Antibody Fv design against an archaeal DUF2958 domain-containing protein

Target sequence: MSRKFCDLSSKDLALLPALTFDHSCIGQEIIFMHLYNKKGMNWYLAEYGPISKRFFGFFENKTDGLTSGQCRYEEILAWAKKGPDWEPLIDESWRPVAAGEIPILVEYIKLMILQPDLT

Starting Fv, with heavy and light chains each numbered sequentially: VH: EVQLQQSGPELVKPGASVKISCKASGYFFSNLLIHWVKQSHGKSLEWVGYTDDLRNKIGYNQKFKSKATLTLDNSSRTAYMELRSLTSEDSAVYYCVRQINTAKHFGRFYWGQGTTLTVSS VL: DIKMTQSPSSMYASLGERVTITCKASQGISDYLSWFQQKPGKSPKTLIYRTSNLADGVPSRFSGSGSGQDYSLTISSLEYEDMGIYYCLQNYKKPLTFGAGTKLELK

This is the structural model for those sequences.
Amino acid sequence: MSRKFCDLSSKDLALLPALTFDHSCIGQEIIFMHLYNKKGMNWYLAEYGPISKRFFGFFENKTDGLTSGQCRYEEILAWAKKGPDWEPLIDESWRPVAAGEIPILVEYIKLMILQPDLT
Amino acid sequence: EVQLQQSGPELVKPGASVKISCKASGYFFSNLLIHWVKQSHGKSLEWVGYTDDLRNKIGYNQKFKSKATLTLDNSSRTAYMELRSLTSEDSAVYYCVRQINTAKHFGRFYWGQGTTLTVSS
Amino acid sequence: DIKMTQSPSSMYASLGERVTITCKASQGISDYLSWFQQKPGKSPKTLIYRTSNLADGVPSRFSGSGSGQDYSLTISSLEYEDMGIYYCLQNYKKPLTFGAGTKLELK
């Protein structure tokens, strides 16, 4: 049985590198942790800021599909309030791997790379 | 659900500056790509510029580069547009517009409610 | 800058009528084209993004099509709530540019 996200210690979270502010090479980000729930939500976590209590990573739900950005620790935690099927669980089989090597993330990363540069 | 809440209407004198805020809310992701758009009294819409917190980038329409300053406070999920050296030609409704780049809604725009700026002596 | 030429500037239509509004870009924009509806006193509302994707909550009577430089918005059967001003936007190149708008009025 997988541990719940709420059971993560500060020691567990310290395994993730600190937040950075420029993710232009997003496919090279290492995904250190994968969370999921029974409602089809997924969190692919790459970085964690212990002071800000924010993750950087990729996030998925059924409505929006994949996205990337920051997500607060408390925002992930709050999903359990919707019911037991919504509770984020730790993927205990997960091993760190680059985002660009994860098949479901590769297709999304291609969309982001192909979008026009507006700067 | 994505929502944008802009600061209220502004009545200011010529030569002053104003800072309009745009707070984004959303429960699943916090990456912010925010455009600013000017609409002058029934006229066509004009793009002012944008901020992209994912890539730490800011882009401007050259027409507005000397007029507007765009900033983003990631911790409060709030984008700001400061307009300086105001004249009557700056009187308009200003919108913040969030671009969603999720896989299923890639390139979709959500509009704020608008902020009316009136520059009057 | 990419110029967006929107046609017509205004039109009258009857309930149940099929309505088509067009936008022509001054160069190819690779389907980076959105359509918005604006009602008096309200902010714009997204109808269509990336040429043909219907935004959530938008009735299926709205559709978008086009490629290259030529794009259109179609309302298959006009309803009273569809009155307003329609705008296109290209987000292919900086600066982003809008069409001048099409005012849709009940006949």

All structures and binding effects here are predictions from modelled interfaces, not measurements.

Trial 1. Heavy N101L with light L96M is strongly disfavored by the calculation. In the starting design, which is the first template, heavy N101 hydrogen-bonds to target Q115 and has a backbone-mediated bond with target Y108, while light L96 rests on target L118. The variant cannot be placed reliably on the target. Leucine lacks asparagine's polar amide, a possible cause, but the two replacements are not separated.

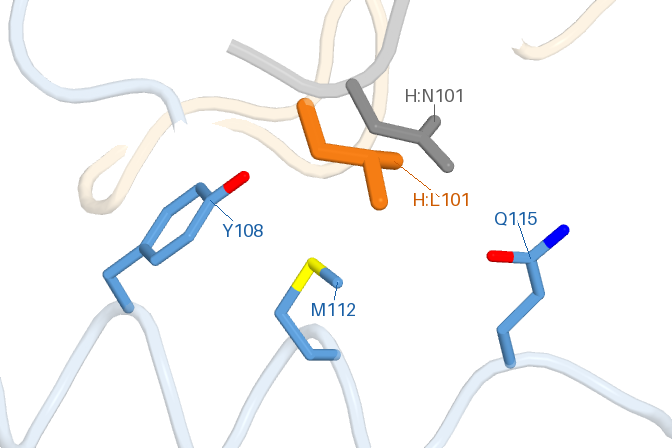
Heavy N101L with target Y108, M112 and Q115, showing the old side chain in gray, the new one in orange and the target's residues in blue. Each close-up shows one of several predicted models, with close polar atoms joined by dashes; some don't hold up in repeat predictions, and the text doesn't count them.

Trial 2. Heavy S30K with heavy H105K comes out about level in the prediction. Heavy S30 has no consistent partner, whereas K30 lies along target F59, G69, Q70 and C71 and forms a salt bridge with target E75. Heavy K105 trades histidine's hydrogen bond and packing at target D64 for another salt bridge. Exposed charge pairs may barely repay the cost of shedding water. The template stays.

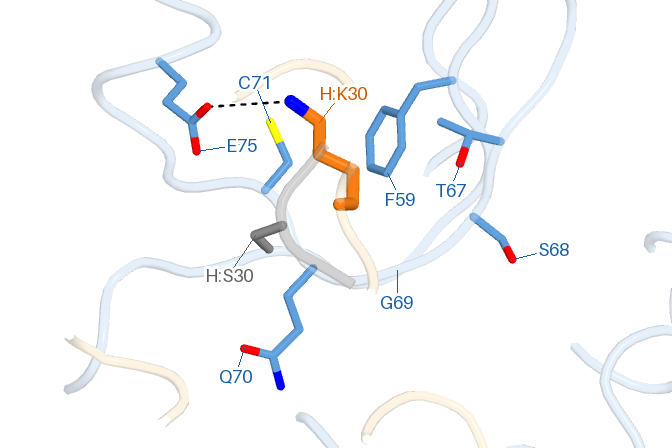
Heavy S30K with target F59, G69, Q70, C71 and E75.

Trial 3. Heavy G59M is expected to hurt. The glycine in CDR-H2 grazes target L118, and methionine finds no lasting contact. Heavy R55 now meets target L118, while light K94 leaves it to bond with the backbone of target D117. The methionine seems to disturb the grip on the target's C-terminal tail without adding to it, and is dropped.

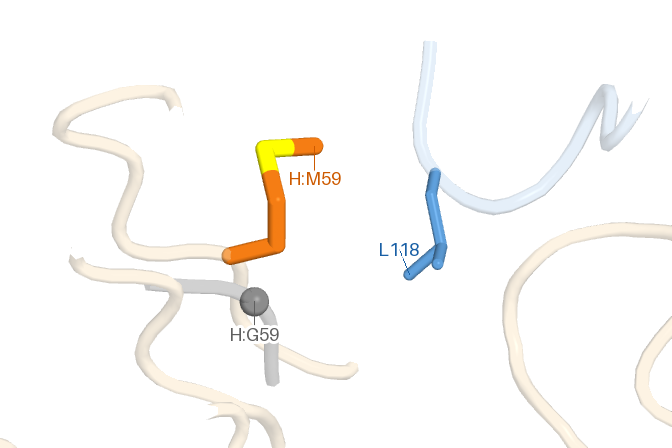
Heavy G59M with target L118.

Trial 4. Heavy L54F with heavy G59M underperforms the template in silico. Heavy L54 sits against target H23 and F56 and shares a backbone hydrogen bond with H23. Phenylalanine gives these up for target I26, S68 and M112. Heavy M59 again has no stable partner, and light K94 again leaves target L118. Since G59M is unfavorable alone, the effect of L54F is uncertain. Neither is kept.

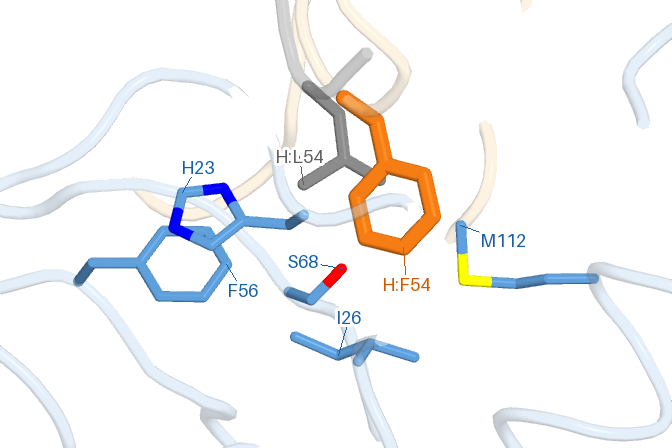
Heavy L54F with target H23, I26, F56, S68 and M112.

Trial 5. Heavy H105Y falls far behind in the prediction. Tyrosine still lies against target D64 but loses histidine's hydrogen bond to it. Heavy K104 also leaves target G65, and heavy L54 loses its backbone bond with target H23, although heavy F29 gains packing on target M41, E60 and N61. The larger ring may fit poorly beside this acidic loop and shift the pose. Histidine stays.

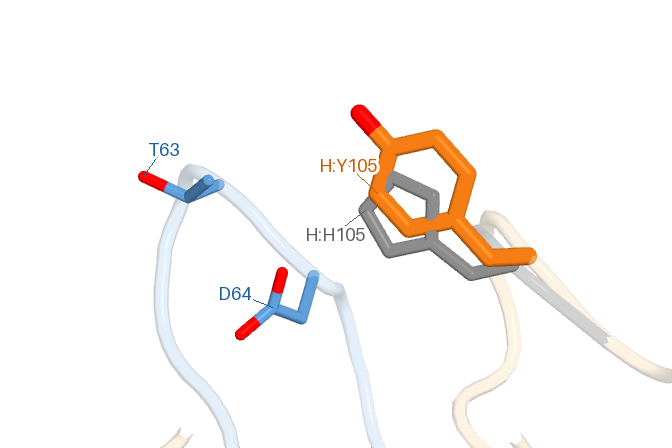
Heavy H105Y with target T63 and D64.

Trial 6. Heavy A103T is favored by the calculation. This CDR-H3 alanine makes backbone bonds with target D64 and L66 and touches target G65, L66 and Y108. Threonine gives up the D64 and G65 contacts, keeps those with L66 and Y108, bonds to the L66 backbone through its hydroxyl, and reaches target E107. Heavy N101 switches its backbone bond from target Y108 to T67. A small side chain that both packs and hydrogen-bonds appears to suit this spot between strand and helix. The variant becomes the template.

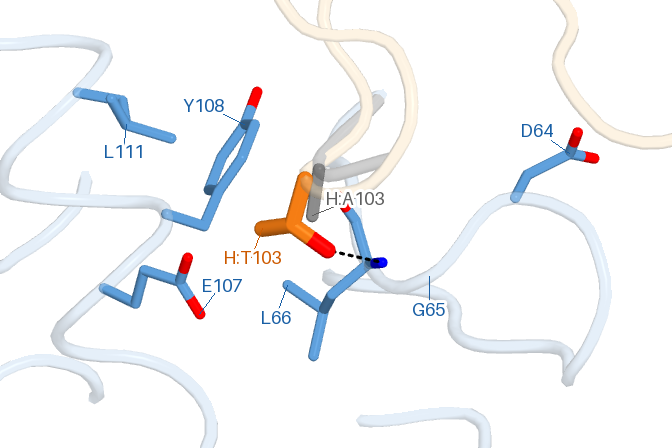
Heavy A103T with target D64, G65, L66, E107, Y108 and L111.

Trial 7. Heavy L33Y with light Y32W is superior by the score. Heavy L33 has no regular contact, but tyrosine reaches target Q115. Light Y32 lies on target P116 and bonds to the backbone of target L114; tryptophan loses that bond but covers both Q115 and P116. Heavy R55 also gains a hydrogen bond to target Q115. Broad aromatic faces plausibly enclose the start of the tail better, though neither replacement can be credited alone. Both enter the template.

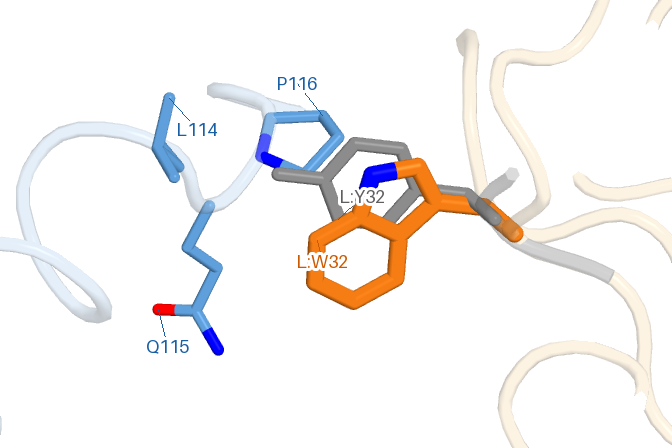
Light Y32W with target L114, Q115 and P116.

Trial 8. Light Y92A is expected to make little difference. The CDR-L3 tyrosine only brushes target P116 and L118, and alanine still brushes P116. The ring apparently contributes little at this edge of the interface. The template is unchanged.

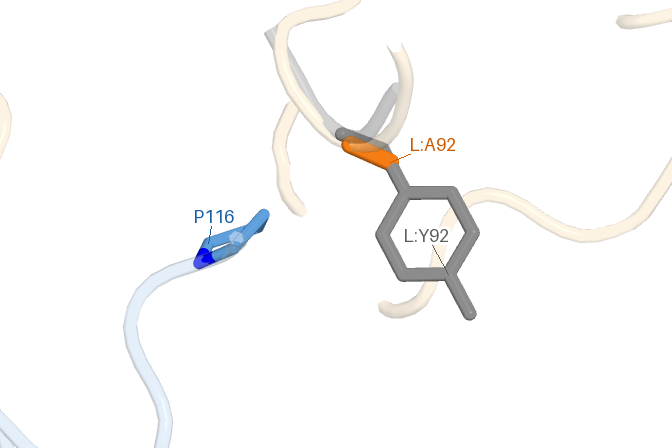
Light Y92A with target P116.

Trial 9. The calculation shows no real preference for heavy Y27M. Tyrosine has no dependable contact, and methionine only skims target D64. Nearby, heavy S30 gains packing and a hydrogen bond at target T67, and heavy N31 a backbone bond with target S68, yet these bring no evident net benefit. The replacement is not carried forward.

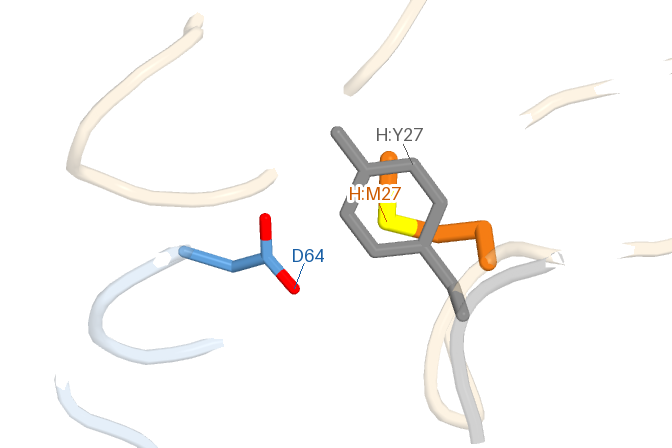
Heavy Y27M with target D64.

Trial 10. Heavy F28H with heavy R55W is inferior by the score. Heavy F28 rests on target F59 and N61, while histidine makes only glancing contact with target Q70 and E75. Heavy R55 hydrogen-bonds to target Q115 and the backbone of target M112; tryptophan instead packs against target H23, S24, I26 and M112. Its neighbor, heavy L54, loses its hold on target H23. The lost CDR-H2 bonds are a plausible cause, but F28H may share the cost. Both are set aside.

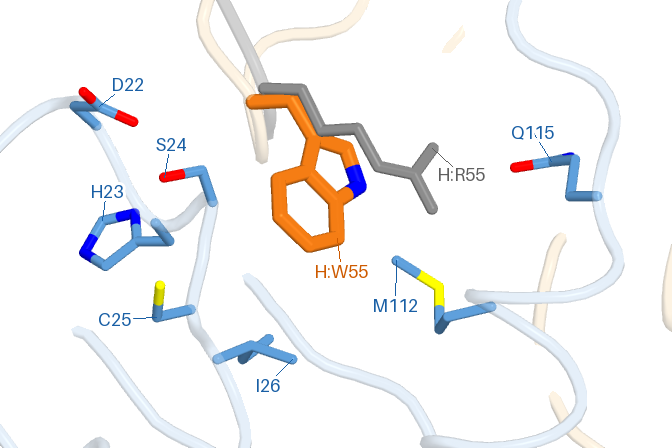
Heavy R55W with target H23, S24, I26, M112 and Q115.

Trial 11. Heavy T103A with light K94L underperforms by a wide margin in silico. Alanine restores its earlier contacts with target D64 and G65, but loses the hydroxyl bond to target L66 and the packing on target E107 and L111. Light L94 keeps target L118 but lacks lysine's packing and hydrogen bond at target T119. Heavy Y33 and Y50 also disengage from the tail. The outcome agrees with threonine's advantage in trial 6, although K94L may contribute. The template stands.

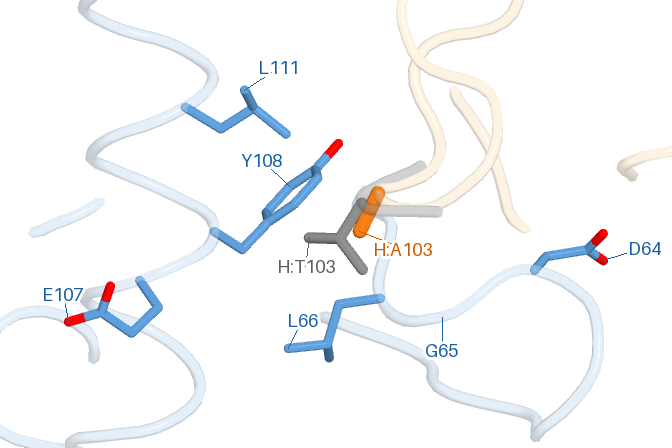
Heavy T103A with target D64, G65, L66, E107, Y108 and L111.

Trial 12. Heavy R108I with light Y92N and light K94A comes out ahead in the prediction. Heavy position 108 has no settled target contact before or after, and light N92, like tyrosine, only brushes target P116 and L118. Light A94 keeps target L118 and releases T119, so the lysine's bond there seems dispensable. Elsewhere, heavy S30 and N31 engage target T67 and S68, heavy F28 leaves target F59 and N61, and heavy H105 loses a bond to the target T63 backbone. Similar CDR-H1 gains made no difference in trial 9, so the contacts do not readily explain this result. All three replacements join the template.

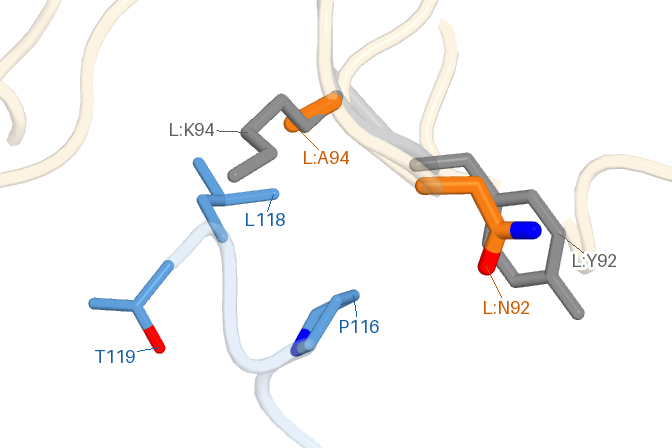
Light K94A and light Y92N with target P116, L118 and T119.

Trial 13. Heavy I58T with light N91E is on a par with the template by the score. Either residue at heavy 58 only skirts target T119, and either at light 91 only skirts target P116 and L118. These peripheral sites seem to tolerate the added polarity and charge without using them. Neither replacement is adopted.

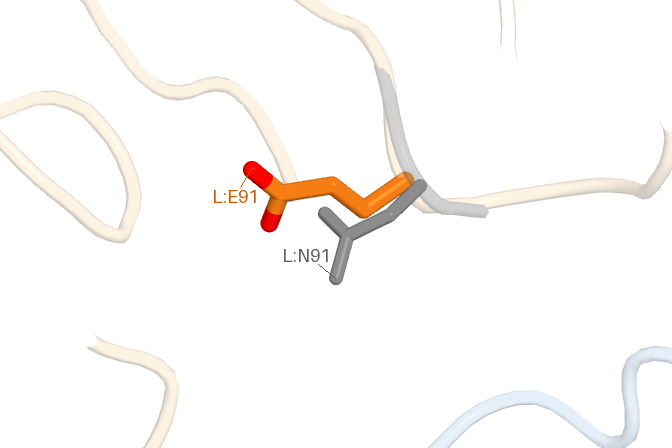
Light N91E, with no target residue close enough to be drawn.

Trial 14. Heavy F28T, together with heavy I58T and light N91E, is neither favored nor disfavored by the calculation. The latter two remain as marginal as in trial 13. Heavy F28 has no persistent contact in this template, and threonine just grazes target Q70 and E75. Comparing the two trials suggests that the phenyl ring is no longer needed. The template is retained.

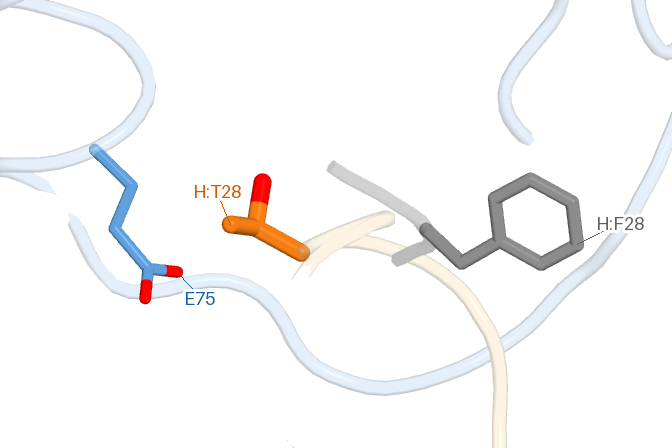
Heavy F28T with target E75, the old binder laid onto the new pose.

Trial 15. Heavy G59Y performs much like the template in silico. Tyrosine packs against target L118 and T119, which glycine hardly reaches. However, heavy Y50 leaves target T119, heavy Y33 leaves target Q115, and heavy R55 loses its bond to target M112. The gains and losses may cancel. A large residue can therefore fit here, and methionine's cost on the earlier template is unlikely to reflect size alone. Glycine stays.

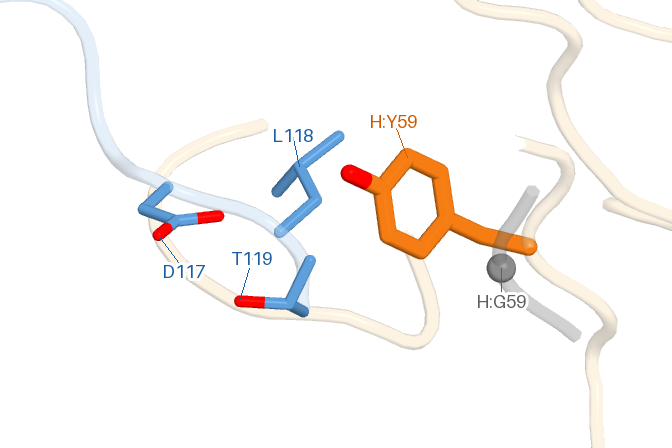
Heavy G59Y with target D117, L118 and T119.

Trial 16. Heavy Y27V, heavy L54G and light A94Y together are expected to hurt badly. Heavy 27 remains at the fringe of target D64, and light Y94 adds target D117 to the L118 contact. Heavy G54 loses leucine's packing on target H23, I26 and F56 and the backbone bond with H23, merely skimming target G69 and Q70. Heavy S30 and N31 let go of target T67 and S68, while heavy F28 settles on target M41, F59 and E60. Removing the leucine anchor probably shifts the pose, though no variant isolates it. None is kept.

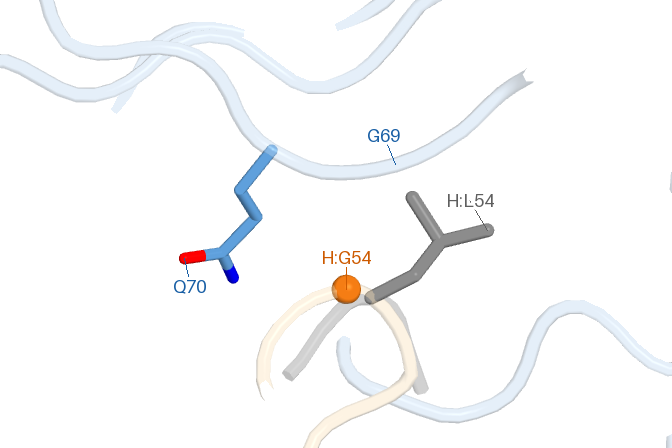
Heavy L54G with target G69 and Q70, the old binder laid onto the new pose.

The best design is the template from trial 12, carrying heavy L33Y, A103T and R108I and light Y32W, Y92N and K94A. It is far ahead of the start in the prediction, and its interface is modelled with confidence.

Final sequence: VH: EVQLQQSGPELVKPGASVKISCKASGYFFSNLYIHWVKQSHGKSLEWVGYTDDLRNKIGYNQKFKSKATLTLDNSSRTAYMELRSLTSEDSAVYYCVRQINTTKHFGIFYWGQGTTLTVSS VL: DIKMTQSPSSMYASLGERVTITCKASQGISDWLSWFQQKPGKSPKTLIYRTSNLADGVPSRFSGSGSGQDYSLTISSLEYEDMGIYYCLQNNKAPLTFGAGTKLELK

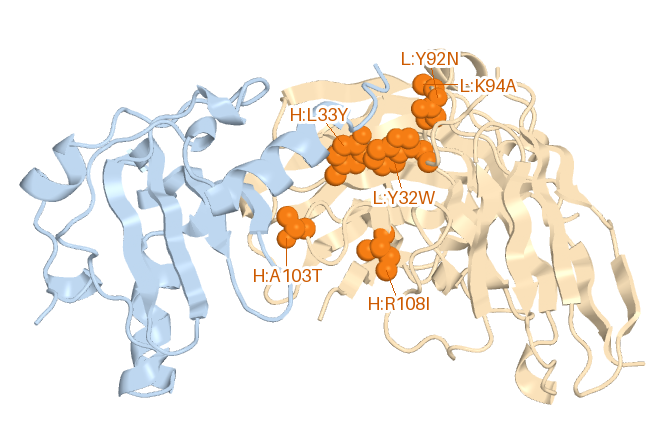
The final complex, with the target in pale blue, the binder in pale orange and side chains that differ from the start as orange spheres.

The predictions favor a CDR-H3 that hydrogen-bonds along target K62 to T67 and packs against the neighboring helix. The clearest preference is threonine over alanine at heavy 103, bonding to target L66 and touching Y108 and L111. Around it, the favored design keeps polar heavy N101 at target Q115, heavy T102, K104 and H105 at target D64, and aromatic heavy F106 on target L111 and M112.

On the target's tail, the predictions favor aromatic heavy Y33 and light W32, tested as a pair, around Q115 and P116, with heavy R55 donating hydrogen bonds. Heavy Y50 and light A94 and L96 supply packing for target L118. Aliphatic heavy L54 holds the patch of target H23, I26 and F56.

The calculations argue against tyrosine at heavy 105, methionine at heavy 59 and a return to alanine at heavy 103. Heavy N101L, L54G and R55W also warrant caution, though each appears only in combination. Added salt bridges from heavy 30 and 105, and the neutral replacements at heavy 27, 28 and 58 and light 91, offer no predicted gain.